# Fitting a nanobody to a sterol-binding protein

An aspartate sits amid a row of acidic side chains on one helix of our target, a sterol-binding protein from Actinomycetes. Nearby lie a patch of small nonpolar residues and the lysine that ends the chain.

Target sequence: MATLEECRAALTQLTEDIAEDGAKINFDRSLSARIKDLDVVLKGRFENGAFSEIEEATDPAADIKLTLTSDDLVAMCAGELNAMKAMATGRLKLDASLGDMMKLRQLLK

Starting nanobody: QLQLVESGGGLVQAGGSMRLSCAASRNIYFYPIGWHRQAPGKQRELVAKISLSSTDYADSVKGRFTISRDNTKNTVYLQMNSLKVEDTAVYYCAADRGVTGRVYWGQGTQVTVSS

The two are predicted to dock like this:
């Protein structure tokens, strides 16, 4: 079970990595991650090729919604979670349009 | 940009030991980190890898090499024991940036094992 600080640090590292790759994909979306075992929501916005600062929130409302455990969040950010397998087994729940899923795939090769 | 700098290479006698260091320009805790080597005239090969969940080694170095990291120093180490002449190579560290698919390489450090 990872801590909230570890989850925030992992997401921060991921957003920095995406920002360094620049404007590979141009779309404007809000994102939320509900961390089931911590009962916490972290939110951000992707716009103009960059992520906003990650904020703690109480509601999961966003254009793209992700639900997973703290350990799976850290693993995903480190590239150590097979996202397709995780979605198929129910470990990872992703609520996004098909077009947005394809754009996310470009960001997260 | 993430930068990696290897150090610790040099000349060592067969049967000896040496420790390589890979210093990163920022926090690398969430990156899989690997040591690779390239001997003259050969392709670069993975030697050891450390990730959040595991370590992994090439068969040729198992039991002799140990990868570790110190997250407070943003540094990954390769401890090389019982060195052999065939371990002579340029050793590179690499950070796999995971989900972005980009791999960052250091400049390399020469290790020469003499008989």
């Amino acid at each position: 079970m990872a801590t909230l600080e570890e989850c925030r640090a992992a997401l921060t590292q991921l957003t920095e990595d995406i920002a360094e790759d620049g404007a590979k994909i141009n779309f404007d979306r809000s994102l939320s991650a509900r961390i089931k075992d911590l009962d916490v929501v972290l939110k951000g916005r992707f716009e103009n090729g960059a992520f906003s600062e990650i904020e703690e929130a109480t509601d999961p409302a966003a254009d793209i919604k992700l639900t997973l455990t703290s350990d799976d969040l850290v693993a995903m950010c480190a590239g150590e979670l097979n996202a397709m397998k995780a979605m198929a087994t129910g470990r990872l729940k992703l609520d996004a349009s098909l077009g947005d899923m394809m754009k996310l795939r470009q960001l997260l090769k | 940009q993430l930068q990696l700098v290897e150090s610790g290479g040099g000349l060592v006698q067969a049967g000896g030991s040496m420790r390589l260091s890979c210093a990163a320009s920022r926090n690398i805790y969430f990156y899989p980190i690997g040591w690779h080597r390239q001997a003259p005239g050969k392709q670069r090969e993975l030697v050891a890898k450390i990730s959040l969940s595991s370590t992994d080694y090439a068969d040729s170095v198992k039991g002799r090499f140990t990868i570790s990291r110190d997250n407070t120093k943003n540094t990954v180490y390769l401890q090389m024991n019982s060195l052999k002449v065939e371990d002579t190579a340029v050793y590179y560290c690499a950070a796999d940036r995971g989900v972005t698919g980009r791999v960052y390489w250091g400049q390399g450090t020469q290790v020469t094992v003499s008989s």

Every structure and binding outcome here comes from a model, and none has been measured. Numbering runs sequentially along each chain, with no antibody scheme. Each candidate makes one substitution in the working design, the best nanobody so far, and is compared with it.

## CDR1 beside the target's Gln13

Problem: The binder's Tyr31 rests against the target's Gln13 and Asp17 and hydrogen-bonds to Asp17. What does Tyr31→Ser do?

Solution: Predicted affinity is higher, and Ser31 is kept. It hydrogen-bonds to Gln13, while the binder's Arg26, Asn27 and Phe30 gain contacts along the same helix. A smaller side chain may let the loop settle closer.

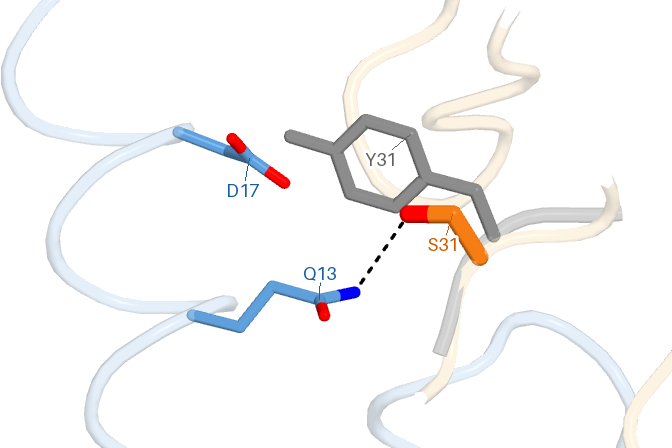
Tyr31→Ser, with the old side chain in gray, the new one in orange and the target's Gln13 and Asp17 in blue. Throughout, dashed lines are the polar contacts of just the one model drawn; the discussion ignores those that don't recur across predictions.

Problem: With Ser31 now bonded to the target's Gln13, how does Ser31→Gln fare?

Solution: It is a poorer predicted binder, so serine stays. Gln31 only grazes Gln13 and Asp17, and the binder's Asn27 and Leu52 lose hydrogen bonds. Like tyrosine, glutamine is probably too bulky here.

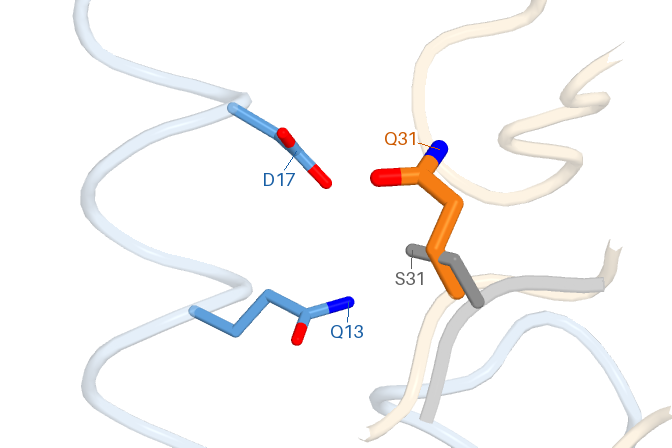
Ser31→Gln beside the target's Gln13 and Asp17.

## CDR3 and the target's tail

Problem: The binder's Asp96 makes no lasting contact with the target. What follows from Asp96→Glu?

Solution: The result is a predicted gain, and Glu96 joins the working design. It forms a salt bridge with the target's Lys109, presumably because the extra methylene brings its charge within reach.

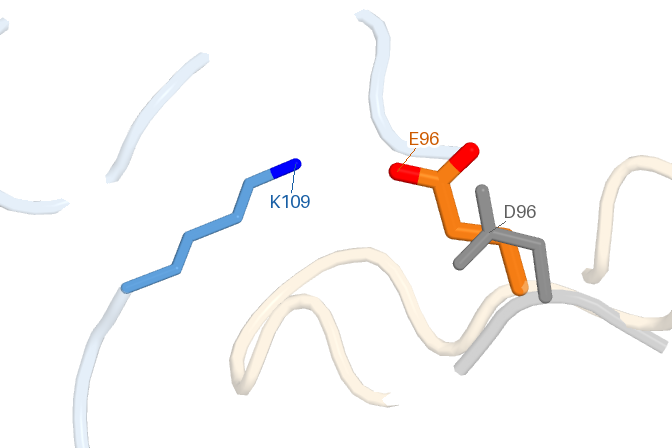
Asp96→Glu with the target's Lys109.

Problem: Val99 nestles against the target's Leu14 and Met76, and its backbone hydrogen-bonds to that of Lys109. What about Val99→Ile?

Solution: The calculation disfavors it, and valine remains. Isoleucine also reaches the target's Leu108, but both it and neighboring Gly98 lose their backbone bonds to Lys109. The added bulk may push the backbones apart.

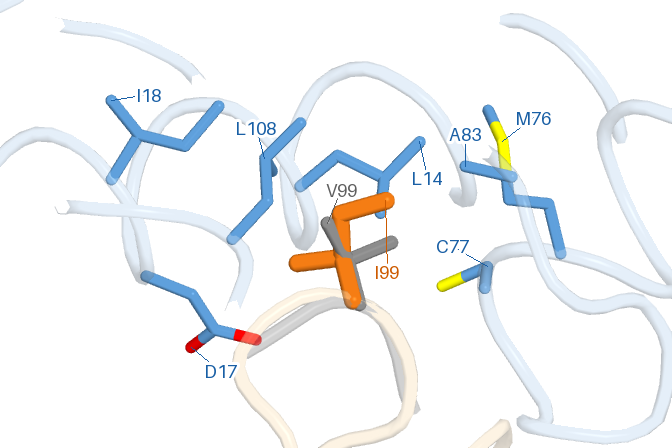
Val99→Ile among target residues including Leu14, Met76 and Leu108.

## CDR1 and the nonpolar patch

Problem: Tyr29 only brushes the target's Glu6. How does Tyr29→Lys compare?

Solution: It is inferior by the score and is dropped. Lys29 makes a salt bridge with Glu6, but the binder's Phe30 and Pro32 lose contact with the target's Cys77 and Ala78, respectively. The new pairing may tug the loop out of position.

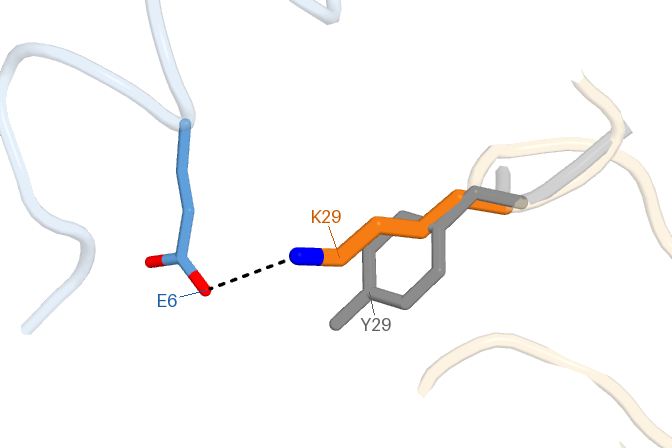
Tyr29→Lys near the target's Glu6.

Problem: Phe30 lies against the target's Ala9, Ala10, Gln13, Val74 and Cys77. What happens with Phe30→Tyr?

Solution: Predicted affinity is lower, so phenylalanine stays. Tyrosine hydrogen-bonds to the backbone of the target's Glu6 but leaves Cys77. That bond may not repay the cost of burying a hydroxyl.

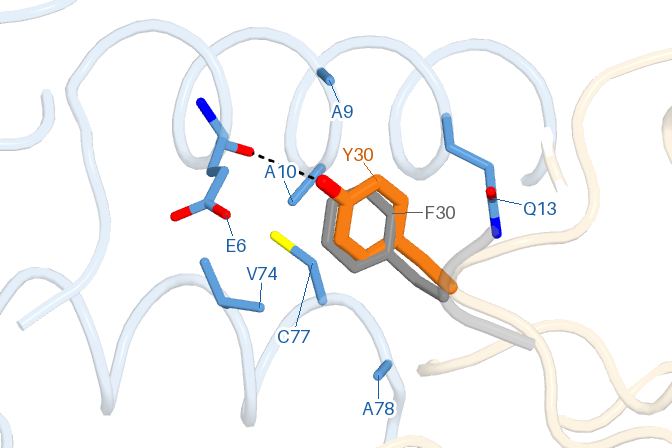
Phe30→Tyr with target residues including Glu6, Ala10, Val74 and Cys77.

Problem: Tyr29 still has just its glancing contact with the target's Glu6. What is the effect of Tyr29→Pro?

Solution: This candidate is superior by the score and becomes the working design. Proline hardly meets the target, skimming Gln13, but the binder's Arg26 regains salt bridges with Asp17 and Glu20. Proline restricts the backbone, so the benefit plausibly comes from loop shape.

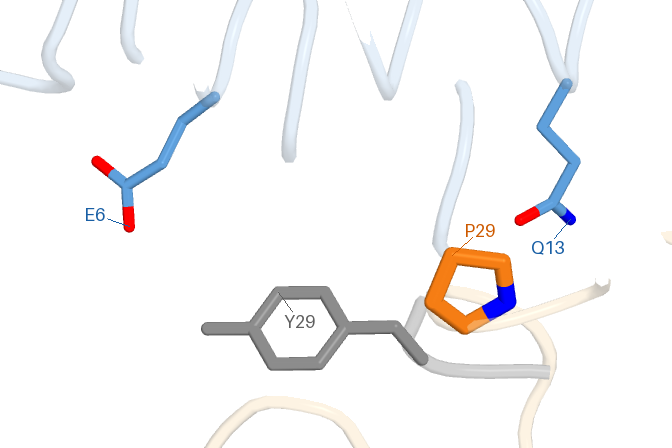
Tyr29→Pro near the target's Glu6 and Gln13.

Problem: Phe30 now covers the target's Ala9, Ala10, Gln13, Val74, Cys77 and Ala78, and its backbone bonds to Gln13. Where does Phe30→Gly lead?

Solution: It brings a large predicted loss and is discarded. Glycine retains only faint contact with Gln13 and Ala78. Removing the ring probably uncovers the patch and loosens the loop.

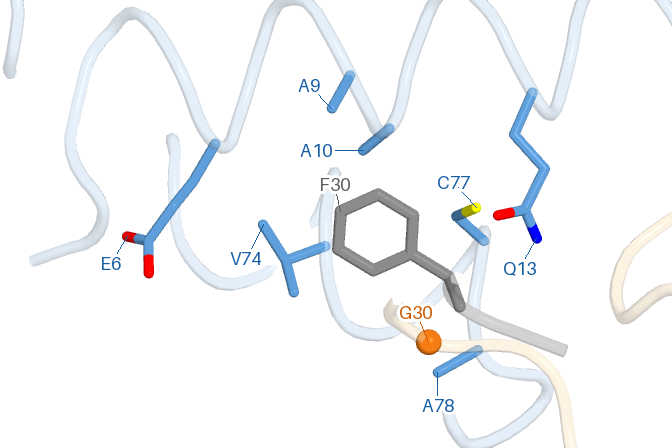
Phe30→Gly with target residues including Ala10, Gln13, Val74 and Ala78.

Problem: Ile28 leans on the target's Gln13. How does Ile28→Asn turn out?

Solution: Predicted affinity is far lower, and isoleucine is retained. Asparagine scarcely reaches Gln13, and the binder's Arg26 loses its salt bridges to Asp17 and Glu20. The nonpolar side chain may brace CDR1 for its other contacts.

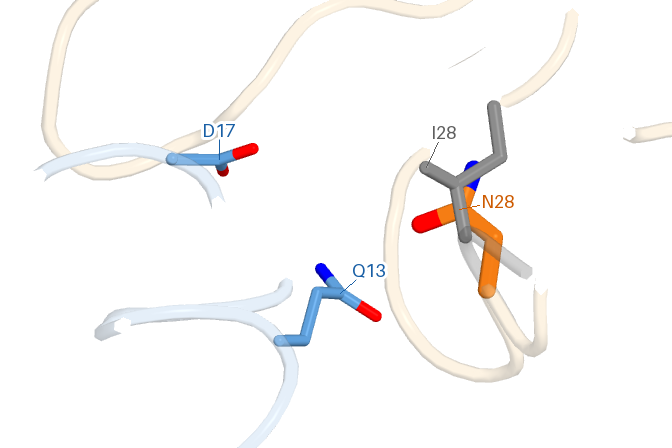
Ile28→Asn beside the target's Gln13 and Asp17.

Problem: Phe30 spans the patch from the target's Ala9 to Ala78. What does Phe30→Ser do?

Solution: The calculation strongly disfavors it, leaving the working design unchanged. Serine keeps the backbone bond to Gln13 and touches Cys77 and Ala78, but gives up Ala9, Ala10 and Val74. It seems too small and polar to cover this surface.

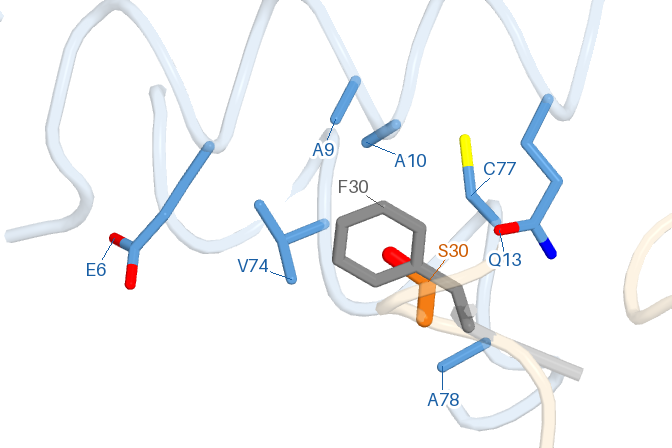
Phe30→Ser with target residues including Gln13, Cys77 and Ala78.

Problem: With Pro29 now next door and Phe30 on the same patch, how does Phe30→Tyr fare?

Solution: It is again a poorer predicted binder and is set aside. Tyrosine bonds to the target's Glu6 backbone and keeps most of the ring's contacts, but no longer presses against Gln13. The hydroxyl may shift the ring unfavorably.

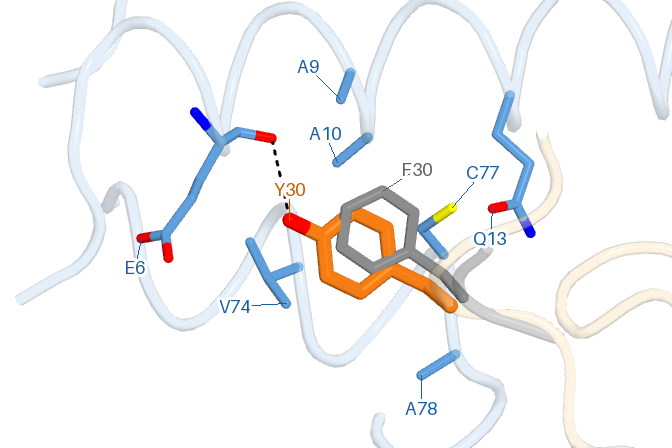
Phe30→Tyr with target residues including Glu6, Gln13 and Val74.

## The acidic row and its surroundings

Problem: In CDR3, Arg97 forms salt bridges with the target's Asp17, Glu20 and Asp21, and also lies against Asp17 and bonds to its backbone. What comes of Arg97→Asn?

Solution: Predicted affinity is about the same, so the substitution is not adopted. Asparagine keeps the packing and backbone bond at Asp17 and hydrogen-bonds to Asp21. The salt bridges may be worth little overall, since pairing charges means stripping water from them.

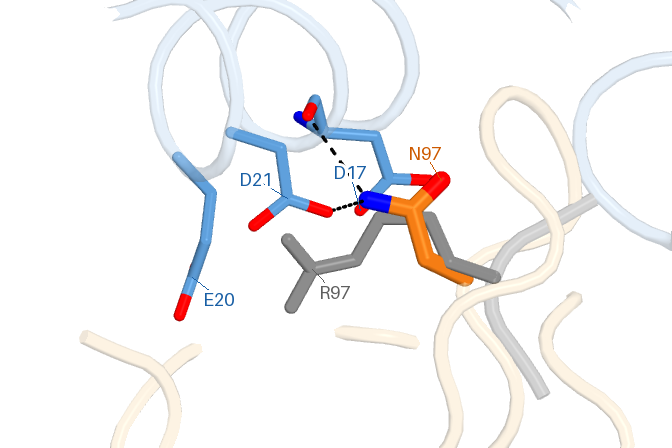
Arg97→Asn facing the target's Asp17, Glu20 and Asp21.

Problem: On the adjoining patch, Phe30 touches the target's Ala9, Ala10, Gln13, Val74, Cys77 and Ala78. What about Phe30→Leu?

Solution: A predicted loss keeps phenylalanine in place. Leucine packs only against Ala10, Cys77 and Ala78, though the backbone bond to Gln13 survives. Nonpolar character alone appears insufficient without the ring's breadth.

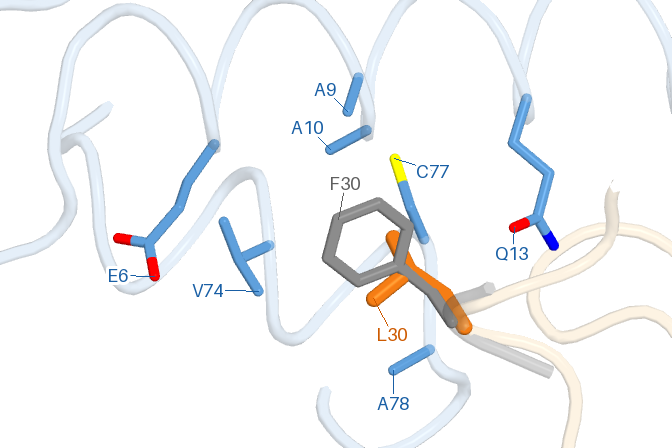
Phe30→Leu with target residues including Ala10, Cys77 and Ala78.

Problem: Gly101 is at the edge of contact with the target's Lys109. How does Gly101→Ser compare?

Solution: The two are roughly level by the score, and glycine stays. Serine meets Lys109 just as lightly, suggesting that its hydroxyl has little to do.

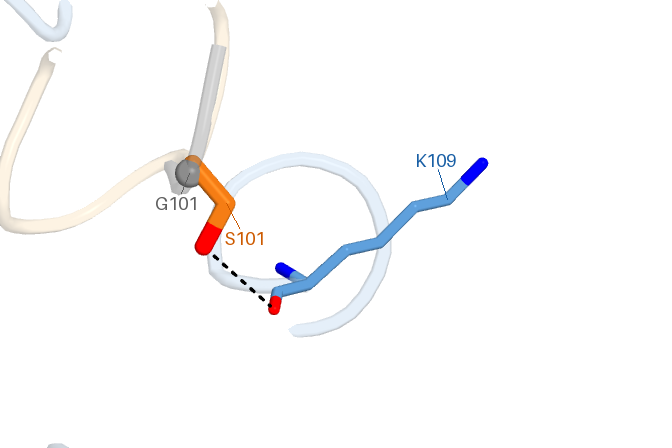
Gly101→Ser near the target's Lys109.

Problem: Arg97 still pairs with the target's Asp17, Glu20 and Asp21. What happens with Arg97→Ser?

Solution: The calculation favors it, and Ser97 is carried forward. Serine sits against Asp17 and hydrogen-bonds to it, while the binder's Gln1, Phe30 and Pro32 gain contacts with Glu20, Glu6 and Ala78, respectively. Being smaller than either arginine or asparagine, it may allow a closer fit.

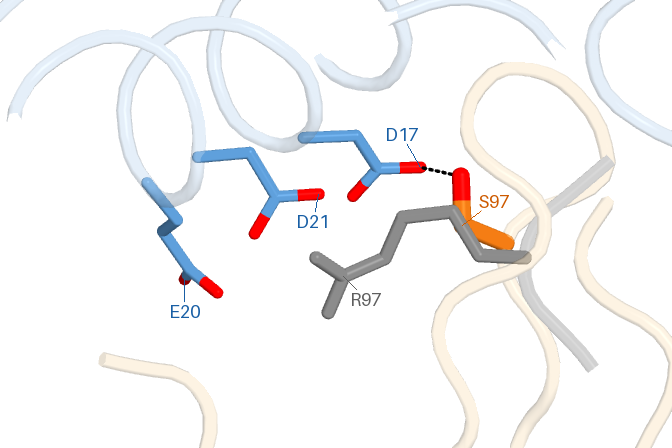
Arg97→Ser facing the target's Asp17, Glu20 and Asp21.

Problem: In CDR2, Ser53 has no consistent partner on the target. What does Ser53→Arg do?

Solution: The prediction is essentially unchanged, and serine remains. Arginine merely grazes the target's Glu80, so the opposite charges apparently form no stable pair.

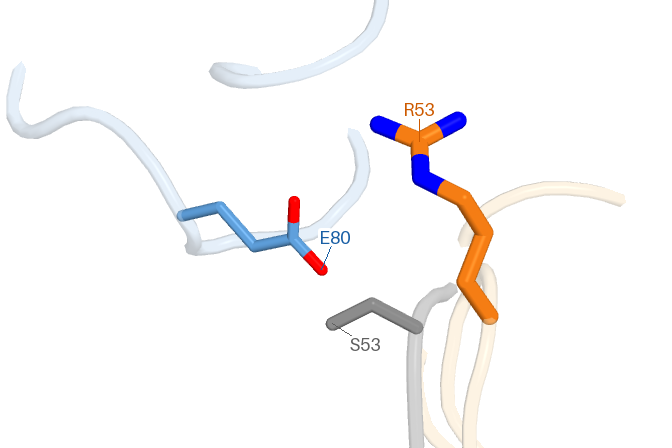
Ser53→Arg near the target's Glu80.

## The whole interface

The best design combines Tyr29→Pro, Tyr31→Ser, Asp96→Glu and Arg97→Ser. It is a far better predicted binder than the starting nanobody, and its interface is modelled with confidence.

Final nanobody: QLQLVESGGGLVQAGGSMRLSCAASRNIPFSPIGWHRQAPGKQRELVAKISLSSTDYADSVKGRFTISRDNTKNTVYLQMNSLKVEDTAVYYCAAESGVTGRVYWGQGTQVTVSS

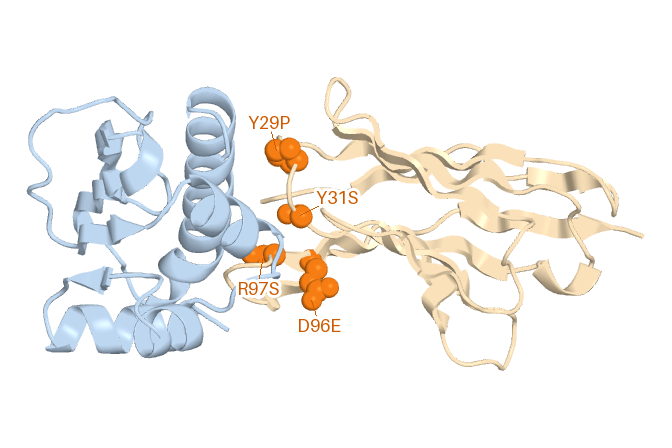
The final complex, with the target in pale blue, the binder in pale orange and the side chains that differ from the start as orange spheres.

In CDR1, the predictions favor Phe30 on the target's nonpolar patch and Ile28 against its Gln13. Glycine or serine at binder position 30 and asparagine at 28 cause the largest predicted losses, and even leucine and tyrosine fall short at 30. Around these anchors, the model prefers a rigid proline at 29 and a small serine at 31.

Along the acidic row, the binder's Arg26 and Arg102 supply salt bridges, though neither was varied, while position 97 does best with a small polar side chain. Near the target's tail, the calculation prefers Val99, which preserves the backbone bonds to Lys109. It also prefers glutamate at 96, although that residue's salt bridge is not among the final model's contacts.

Overall, the predictions favor keeping the patch covered and the loops closely seated. They argue against extra bulk at binder positions 31 and 99, and against adding a salt bridge or hydrogen bond at the expense of existing packing.